# Fitting an antibody Fv to a Eubacteriales protein

A glutamate near the start of a helix marks this site, which also takes in several arginines and an acidic tail. The target is the putative regulatory protein SAMN05421659_106152 from Eubacteriales, or possibly one domain of it.

Target sequence: MTQLINIGFGNIVNSDKIVAIIAPDSAPAKRLVQNSKETGNVVDATQGRRTRAVIITDSAHVILSALLPETISGRYKGEDNE

Starting Fv: VH: EVQLVESGGGLIQPGGSLRLSCVVSGFTVSSNLMSWIRQAPGKGLEWVSVIYPSGETHYADSVKGRFTISRDSSQNTLYLQMNSLRAEDTAVYYCARLLNRRGAWGQGTLVTVSS VL: DIQMTQSPSPLSASVGDRVTITCQASQDIIEVFNWYQQKPGKAPKLLIHDASKLKAGVPSRFSGSGSGTDFTFTISSLQPEDIATYYCQQFDDNSITFGGGTKVEIK

The predicted pose of the binder on its target:
Amino acid sequence: MTQLINIGFGNIVNSDKIVAIIAPDSAPAKRLVQNSKETGNVVDATQGRRTRAVIITDSAHVILSALLPETISGRYKGEDNE
Amino acid sequence: EVQLVESGGGLIQPGGSLRLSCVVSGFTVSSNLMSWIRQAPGKGLEWVSVIYPSGETHYADSVKGRFTISRDSSQNTLYLQMNSLRAEDTAVYYCARLLNRRGAWGQGTLVTVSS
Amino acid sequence: DIQMTQSPSPLSASVGDRVTITCQASQDIIEVFNWYQQKPGKAPKLLIHDASKLKAGVPSRFSGSGSGTDFTFTISSLQPEDIATYYCQQFDDNSITFGGGTKVEIK
């Protein structure tokens, strides 16, 4: 189902457009972010807080969030009680 | 159902050591952000430590260097190793999962540090 | 660390009163904000998660609101069984912070 997910500071993403949510610390994740910066395809949604998740979209944009991947994925079905 | 059961508390002299255990059922410890929280008698809740699914750990300044959080995935158990105990560490210690709607707490185990 | 200022503490009210408890954070809260009830000798019990969402099985007289730095917890009509201490709680990626607690008593 299509859901709109808050990824911090009122920034909203369409769940149907998310390909992956990965941690920012690996060499592949860092390379991806750097390459996307060079092509102008990074959206920084952290407001200067430490990046905790890298959201890969189906449009080749990469979104940086200060929320943990587990928090974002948990919001995917926001009314799920367990 | 989800259950968290703490054990290992007791009376210990200052400078002593204790290891607390929290046996979990209903979810996998290593897949969840897990915390220890304590409450001194008559006082409020104070966070002690957290361990992330990745294994990354963080500690409150008051316990840093003395306490170590860890886990054993095969036994689905969270631990808190407490060294160099002080009177101010006297508290009920709770094991908790602290994310959103899935928050769950154990009943706590009492640690008393007194000579 | 994010500081959490919780007020009032303590609070006396009559059965049937509307009770309001507030928490103010030193920085915006974007990830986790919860309200807990704790009765003497018991572990805290989650009442409200994500600032405003009632946990299953919690009576509808409990509610929460707020975002950013200012959060409010309300009991619409205080019942005798609501005598407890209430705590707000936030989580950021480095630490967890609780408010100082509000002990609610019947006068």
């Amino acid at each position: 189902m299509t859901q709109l997910i808050n990824i911090g500071f009122g920034n909203i993403v369409n769940s149907d457009k998310i390909v992956a949510i990965i941690a920012p610390d690996s060499a592949p994740a860092k390379r991806l972010v750097q390459n996307s910066k060079e092509t102008g395809n990074v959206v920084d949604a952290t407001q200067g807080r430490r990046t905790r998740a890298v959201i890969i979209t189906d449009s080749a944009h990469v979104i940086l969030s200060a929320l943990l991947p587990e928090t974002i994925s948990g919001r995917y079905k926001g009314e799920d009680n367990e | 159902e989800v259950q968290l059961v703490e054990s290992g508390g007791g009376l210990i002299q200052p400078g002593g050591s204790l290891r607390l255990s929290c046996v979990v059922s209903g979810f996998t410890v290593s897949s969840n952000l897990m915390s220890w929280i304590r409450q001194a008698p008559g006082k409020g809740l104070e966070w002690v430590s957290v361990i992330y699914p990745s294994g990354e750990t963080h500690y409150a300044d008051s316990v840093k260097g003395r306490f170590t959080i860890s886990r054993d995935s095969s036994q689905n158990t969270l631990y808190l190793q407490m060294n160099s105990l002080r009177a101010e560490d006297t508290a009920v210690y709770y094991c908790a999962r602290l994310l959103n709607r899935r928050g769950a707490w154990g009943q706590g185990t009492l640690v008393t540090v007194s000579s | 660390d994010i500081q959490m200022t919780q007020s009032p503490s303590p609070l006396s009210a009559s059965v049937g009163d509307r009770v309001t408890i507030t928490c103010q954070a030193s920085q915006d809260i974007i990830e986790v904000f919860n309200w807990y009830q704790q009765k003497p000798g018991k572990a805290p019990k989650l009442l409200i998660h994500d600032a405003s969402k009632l946990k299953a099985g919690v009576p509808s007289r409990f509610s929460g609101s707020g975002s950013g730095t200012d959060f409010t917890f309300t009991i619409s009509s205080l019942q005798p069984e609501d005598i407890a201490t209430y705590y707000c709680q936030q989580f950021d990626d480095n630490s967890i912070t609780f408010g100082g607690g509000t002990k609610v008593e019947i006068k």

All structures and outcomes here are computed predictions, and no binding was measured. Residues labelled heavy or light are the antibody's, and all others are the target's. Numbering runs sequentially along each chain. Each candidate is made from, and compared with, the best design so far, called the incumbent.

## 1. Heavy R101Y and R102E

Q: Heavy R101 hydrogen-bonds to the G74 backbone and rests against D80, while heavy R102 grazes E82. What happens with tyrosine and glutamate?

A: The pair is predicted to be deleterious, and the starting design stays. No reliable pose emerges. Making CDR-H3 less positive beside an acidic tail may be the cause.

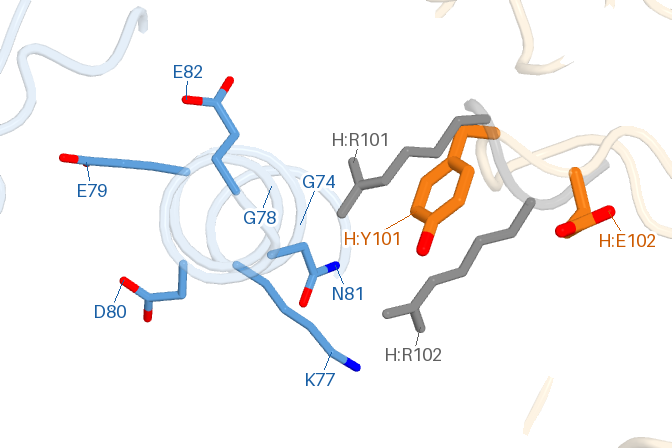
Heavy R101Y and R102E near target G74, D80 and E82, with old side chains gray, new ones orange and target residues blue. Throughout, dashed lines are the polar contacts of just the one model drawn; the text goes by what most predictions agree on, which may be fewer bonds.

## 2. Heavy L99V and R101V

Q: Heavy L99 lies against E70, and heavy R101 reaches G74 and D80. How do two valines compare?

A: They are predicted to be neutral and are not kept. The pose is too uncertain for contacts to explain this.

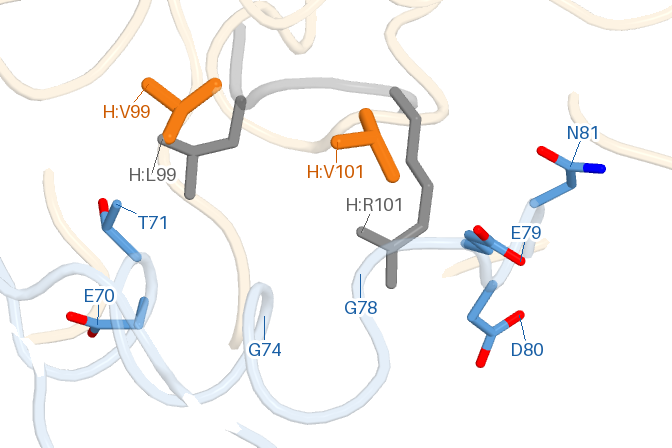
Heavy L99V and R101V, laid onto the earlier design's pose, near target E70, G74 and D80.

## 3. Heavy Y52R and light D92L

Q: Heavy Y52 touches L68, and light D92 has no stable contact. What do arginine and leucine do?

A: This candidate is predicted to bind more tightly and becomes the incumbent. Heavy R52 forms a salt bridge with E70, which heavy L33 and P53 now also touch. Light L92 leans on target R52, while light E31 loses its contacts with L67 and the L68 backbone. Charge pairing and added packing could both contribute.

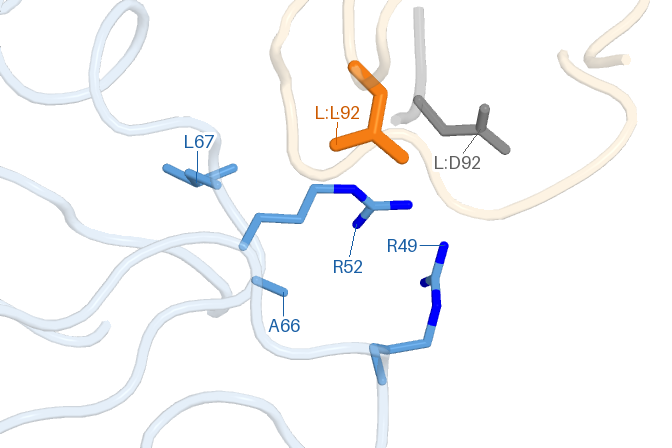
Light D92L beside target R49, R52, A66 and L67.

## 4. Heavy P53Y and R101S, light I30S

Q: Heavy P53 touches E70, and heavy R101 contacts K77 and the G74 and Y76 backbones. Light I30 nestles against G8, F9 and L67. What follows from swapping all three?

A: The predicted effect is neutral, so the incumbent stands. Heavy Y53 still touches E70, heavy S101 lets go, and light S30 contacts F9, including a backbone hydrogen bond. Light D93 loses its salt bridges while heavy R97 gains one with E82, so gains and losses may cancel.

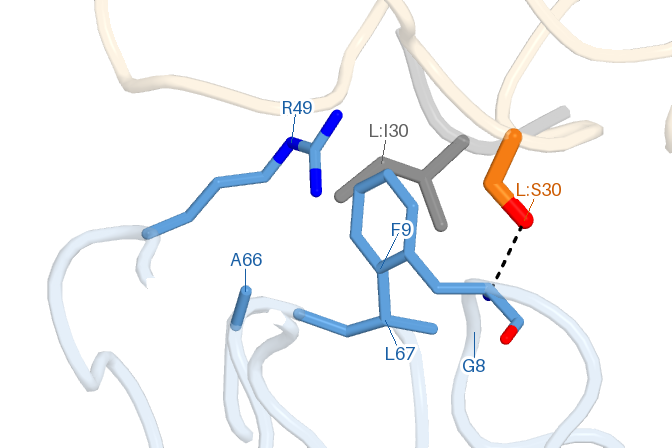
Light I30S beside target G8, F9 and L67.

## 5. Heavy R52H and R97N, light I30F

Q: Heavy R52 pairs with E70, heavy R97 brushes D80, and light I30 sits against G8, F9 and L67. How do histidine, asparagine and phenylalanine fare?

A: They are predicted to destabilize the complex greatly and are dropped. The model finds no dependable pose. Lost positive charge or crowding at light 30 could be responsible.

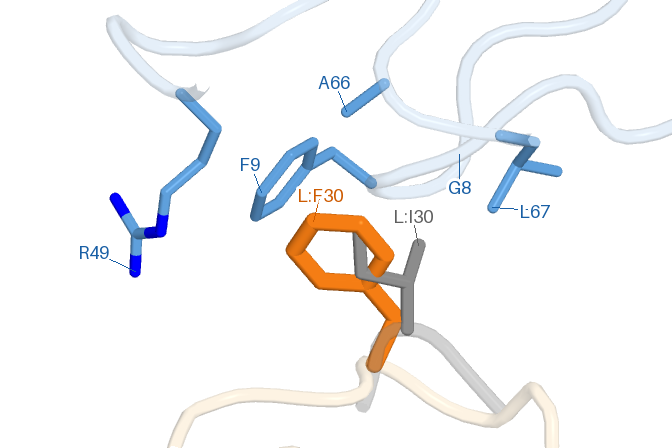
Light I30F near target G8, F9 and L67.

## 6. Heavy R52L

Q: What if the only swap puts leucine in place of heavy R52, the salt-bridge partner of E70?

A: Much weaker binding is predicted, again without a trustworthy pose, and the arginine stays. Leucine cannot pair with a carboxylate, and it presumably cannot stand in for the original tyrosine against L68 either. Losing this arginine may also explain candidate 5.

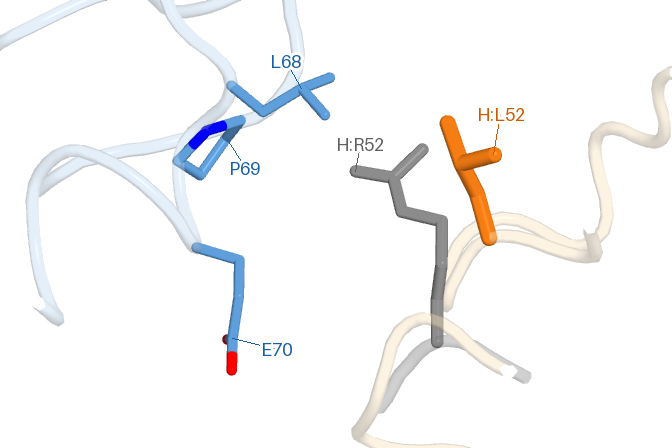
Heavy R52L near target L68, P69 and E70.

## 7. Heavy G26R

Q: Heavy G26, in CDR-H1, has no lasting target contact. Does an arginine there matter?

A: The swap is predicted to be beneficial and is carried forward. Heavy R26 only skims E82, but heavy V2 now touches that residue and heavy R97 forms a salt bridge with it. The benefit may be indirect, with extra positive charge drawing the acidic tail closer.

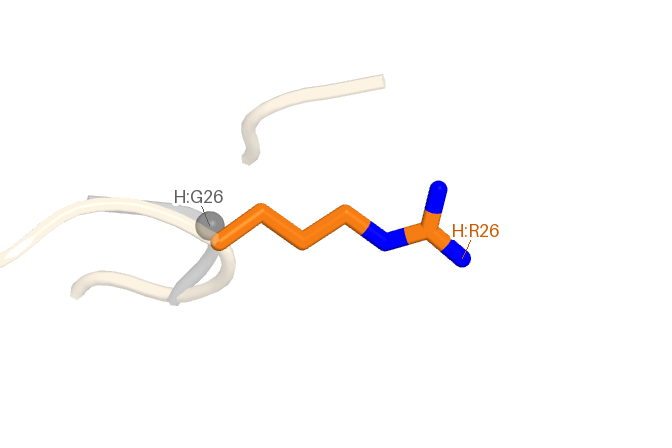
Heavy G26R, with no target residue close enough to be drawn.

## 8. Heavy R101P and light K53N

Q: Heavy R101 hydrogen-bonds to the G74 and Y76 backbones, and light K53 has no steady partner. What do proline and asparagine change?

A: The candidate is predicted to bind more weakly and is set aside. Heavy P101 just grazes G74, and light N53 stays unengaged. Heavy V2 and R97 both lose E82, so a looser hold on the tail may be the cost in this setting.

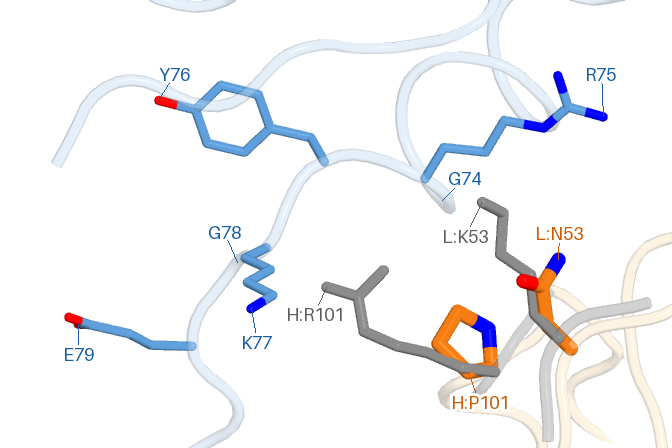
Heavy R101P and light K53N, shown with target G74, R75 and Y76.

## 9. Heavy F27M, light E31D and A56E

Q: Heavy F27 brushes E82, light E31 brushes R75, and light A56 makes no regular contact. What is the effect of these three swaps?

A: Together they are predicted to be neutral, and none is kept. Light D31 forms a salt bridge with R75, as does light D28 with R49, while heavy M27 and light E56 find no partner. Lost contacts with E82 and G74 may offset the new pairs.

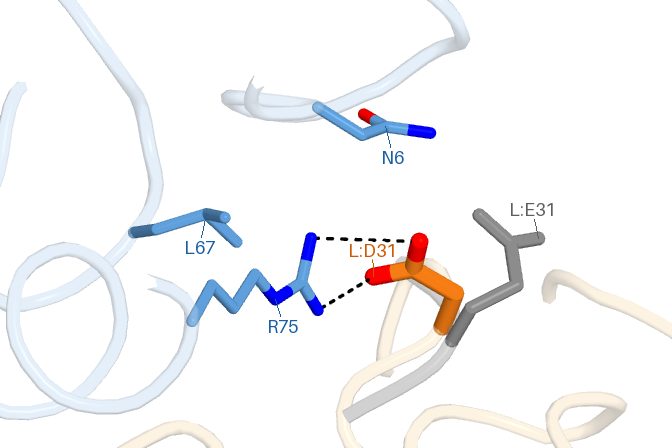
Light E31D near target N6, L67 and R75.

## 10. Heavy F27M

Q: Heavy F27 has only its faint contact with E82. What does methionine do alone?

A: Predicted binding hardly changes, and the incumbent remains. Heavy M27 and V2 are both off E82, while heavy N100 gains a hydrogen bond to the T71 backbone. The phenylalanine seems to contribute little directly.

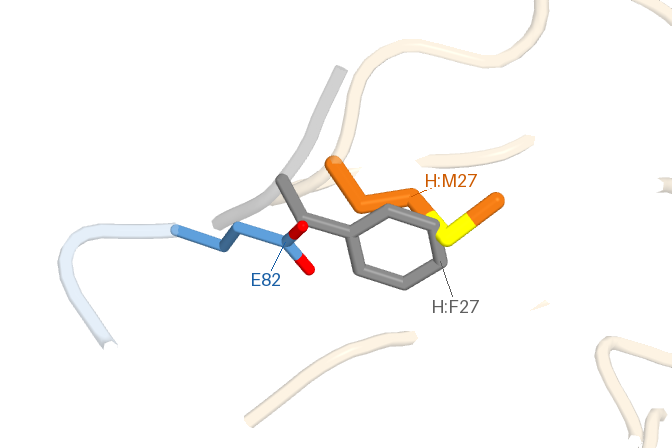
Heavy F27M near target E82.

## 11. Light D28L, I30E and D93E

Q: The backbone of light D28 hydrogen-bonds to R49, light I30 contacts G8, F9 and L67, and light D93 pairs with target R50 and R52. What comes of swapping them?

A: The set is predicted to be strongly deleterious and is discarded. Light L28 hardly reaches F9 or R49, and light E93 keeps target R52 but loses R50. Light E30 hydrogen-bonds to the F9 backbone and, through its own backbone, to R75, but gives up G8 and L67. A charge on this nonpolar patch is plausibly costly, though no swap is isolated.

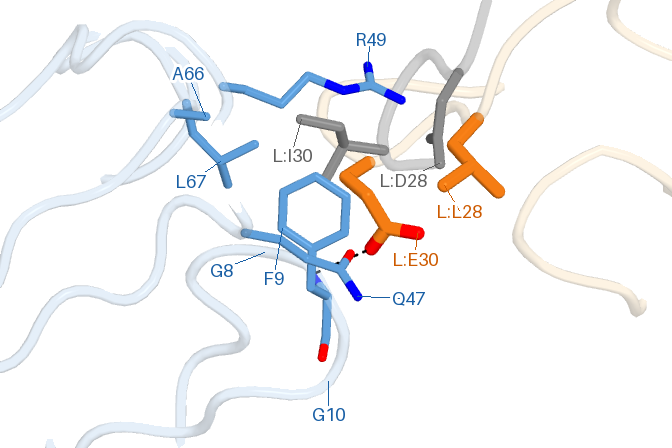
Light I30E and D28L near target F9, R49 and L67.

## 12. Heavy P53L, light E31D and K53N

Q: Heavy P53 rests on E70, light E31 grazes R75, and light K53 has no steady contact. How does this combination fare?

A: It is predicted to stabilize the complex, and all three swaps join the incumbent. Heavy L53 lies against E70 and hydrogen-bonds to it through a backbone NH, which proline lacks. Light D31 pairs with R75 and light D28 with R49, while light N53 remains free. Those salt bridges also appeared in neutral candidate 9, so the closer fit around E70 may matter, although the credit cannot be divided.

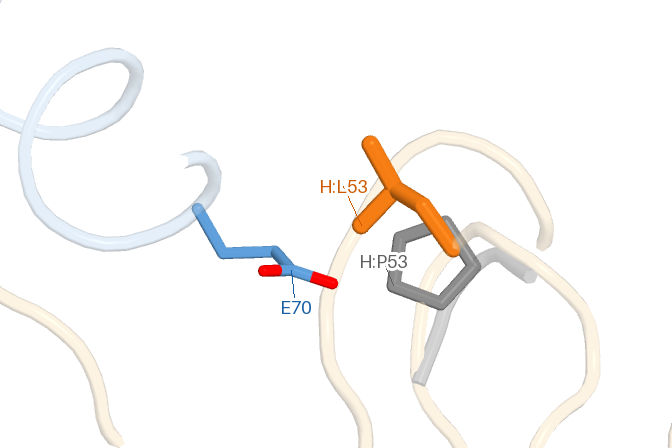
Heavy P53L beside target E70.

## 13. Heavy N100G and R101P, light F33L

Q: Heavy N100 touches G74. Heavy R101 now contacts K77, hydrogen-bonds to the Y76 backbone and pairs with D80. Light F33 has no steady contact. What do glycine, proline and leucine bring?

A: Tighter binding is predicted, making this the incumbent. Heavy G100 and P101 only skim the target, and light L33 stays clear. However, heavy R97 pairs with D80, heavy V2 touches it, and heavy R26 forms a backbone-to-backbone hydrogen bond with N81. Unlike in candidate 8, the proline comes with added tail contacts, perhaps because the neighbouring glycine lets the loop adjust.

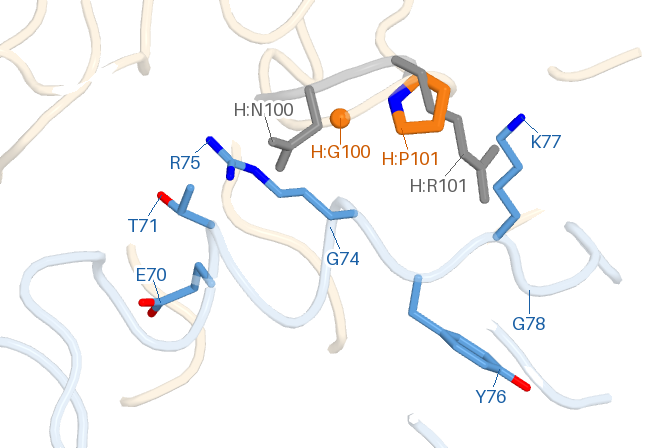
Heavy N100G and R101P near target G74, R75 and K77.

## 14. Heavy F27H and light L92Q

Q: Heavy F27 brushes D80, and light L92 leans on target R52. What happens with more polar side chains?

A: The swaps are predicted to be deleterious and are not adopted. Light Q92 makes hydrogen bonds with target R52 and A66, and heavy H27 grazes E79. Heavy V2, R26 and R97 lose their tail contacts, which may outweigh the new bonds.

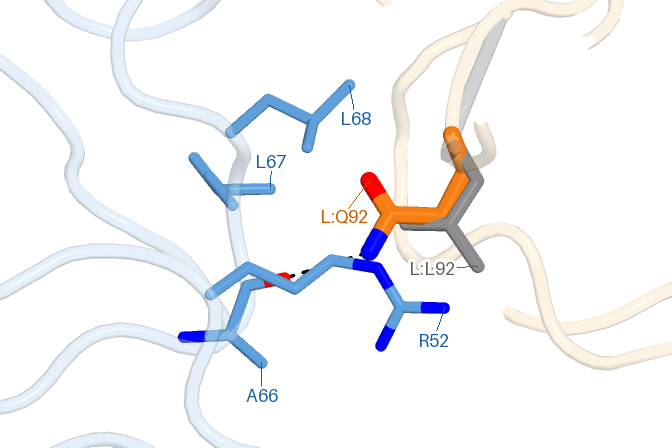
Light L92Q near target R52, A66 and L68.

## 15. Heavy L99Y, light D28T and D31N

Q: Heavy L99 touches E70, while light D28 and D31 form salt bridges with R49 and R75. How do tyrosine, threonine and asparagine compare?

A: This candidate is predicted to bind far more weakly, so the incumbent holds. Heavy Y99 touches E70 and G74, light T28 rests against R49, and light N31 hydrogen-bonds to R75. Losing the charge pairs is a likely cause, though the bulky tyrosine may share the blame.

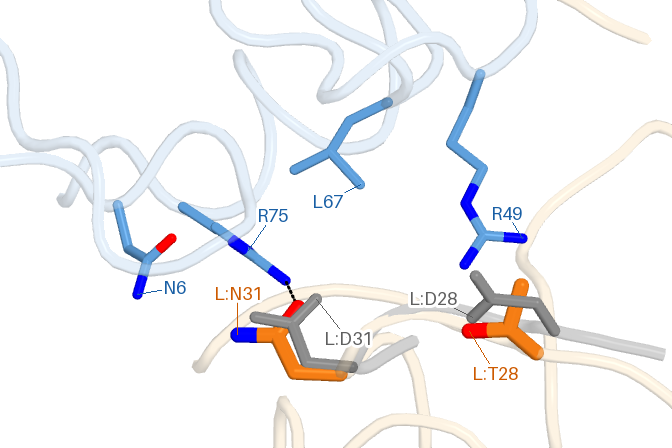
Light D28T and D31N near target R49 and R75.

## What this target wants

The best design is candidate 13, predicted to bind far more tightly than the start, with a confidently modelled interface. It carries heavy G26R, Y52R, P53L, N100G and R101P, plus light E31D, F33L, K53N and D92L.

Final Fv: VH: EVQLVESGGGLIQPGGSLRLSCVVSRFTVSSNLMSWIRQAPGKGLEWVSVIRLSGETHYADSVKGRFTISRDSSQNTLYLQMNSLRAEDTAVYYCARLLGPRGAWGQGTLVTVSS VL: DIQMTQSPSPLSASVGDRVTITCQASQDIIDVLNWYQQKPGKAPKLLIHDASNLKAGVPSRFSGSGSGTDFTFTISSLQPEDIATYYCQQFLDNSITFGGGTKVEIK

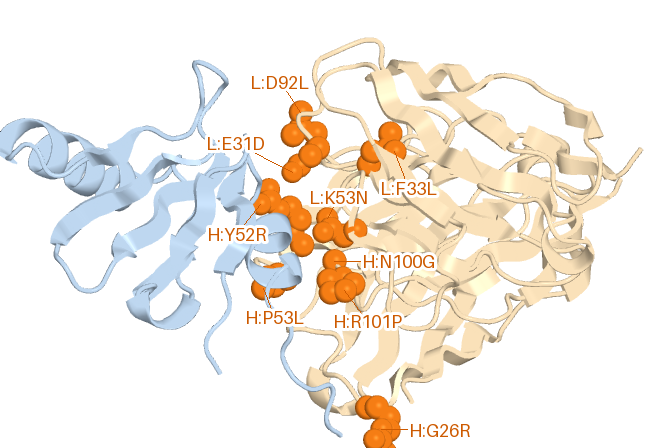
The final complex, with the target pale blue, the binder pale orange and side chains that differ from the start as orange spheres.

The predictions favor a heavy chain that meets the target's acids with positive charge. E70 pairs with arginine at heavy 52, surrounded by leucines at heavy 33, 53 and 99. The tail is held by heavy R97 and R102 at D80, with heavy R26 alongside. The arginines at heavy 52 and 26 have the clearest support, since each was tested by a single swap.

On the light chain, the predictions favor aspartates facing the target's arginines: light 28 for R49, light 31 and 50 for R75, and light 93 for R50 and R52. Nonpolar side chains complete the fit, with light I30 against F9, A66 and L67, and light L92 against target R52.

They argue against leucine at heavy 52 and, less certainly because the swaps were grouped, against neutralizing the CDR-L1 aspartates, putting a charge at light 30 or loosening the hold on the tail.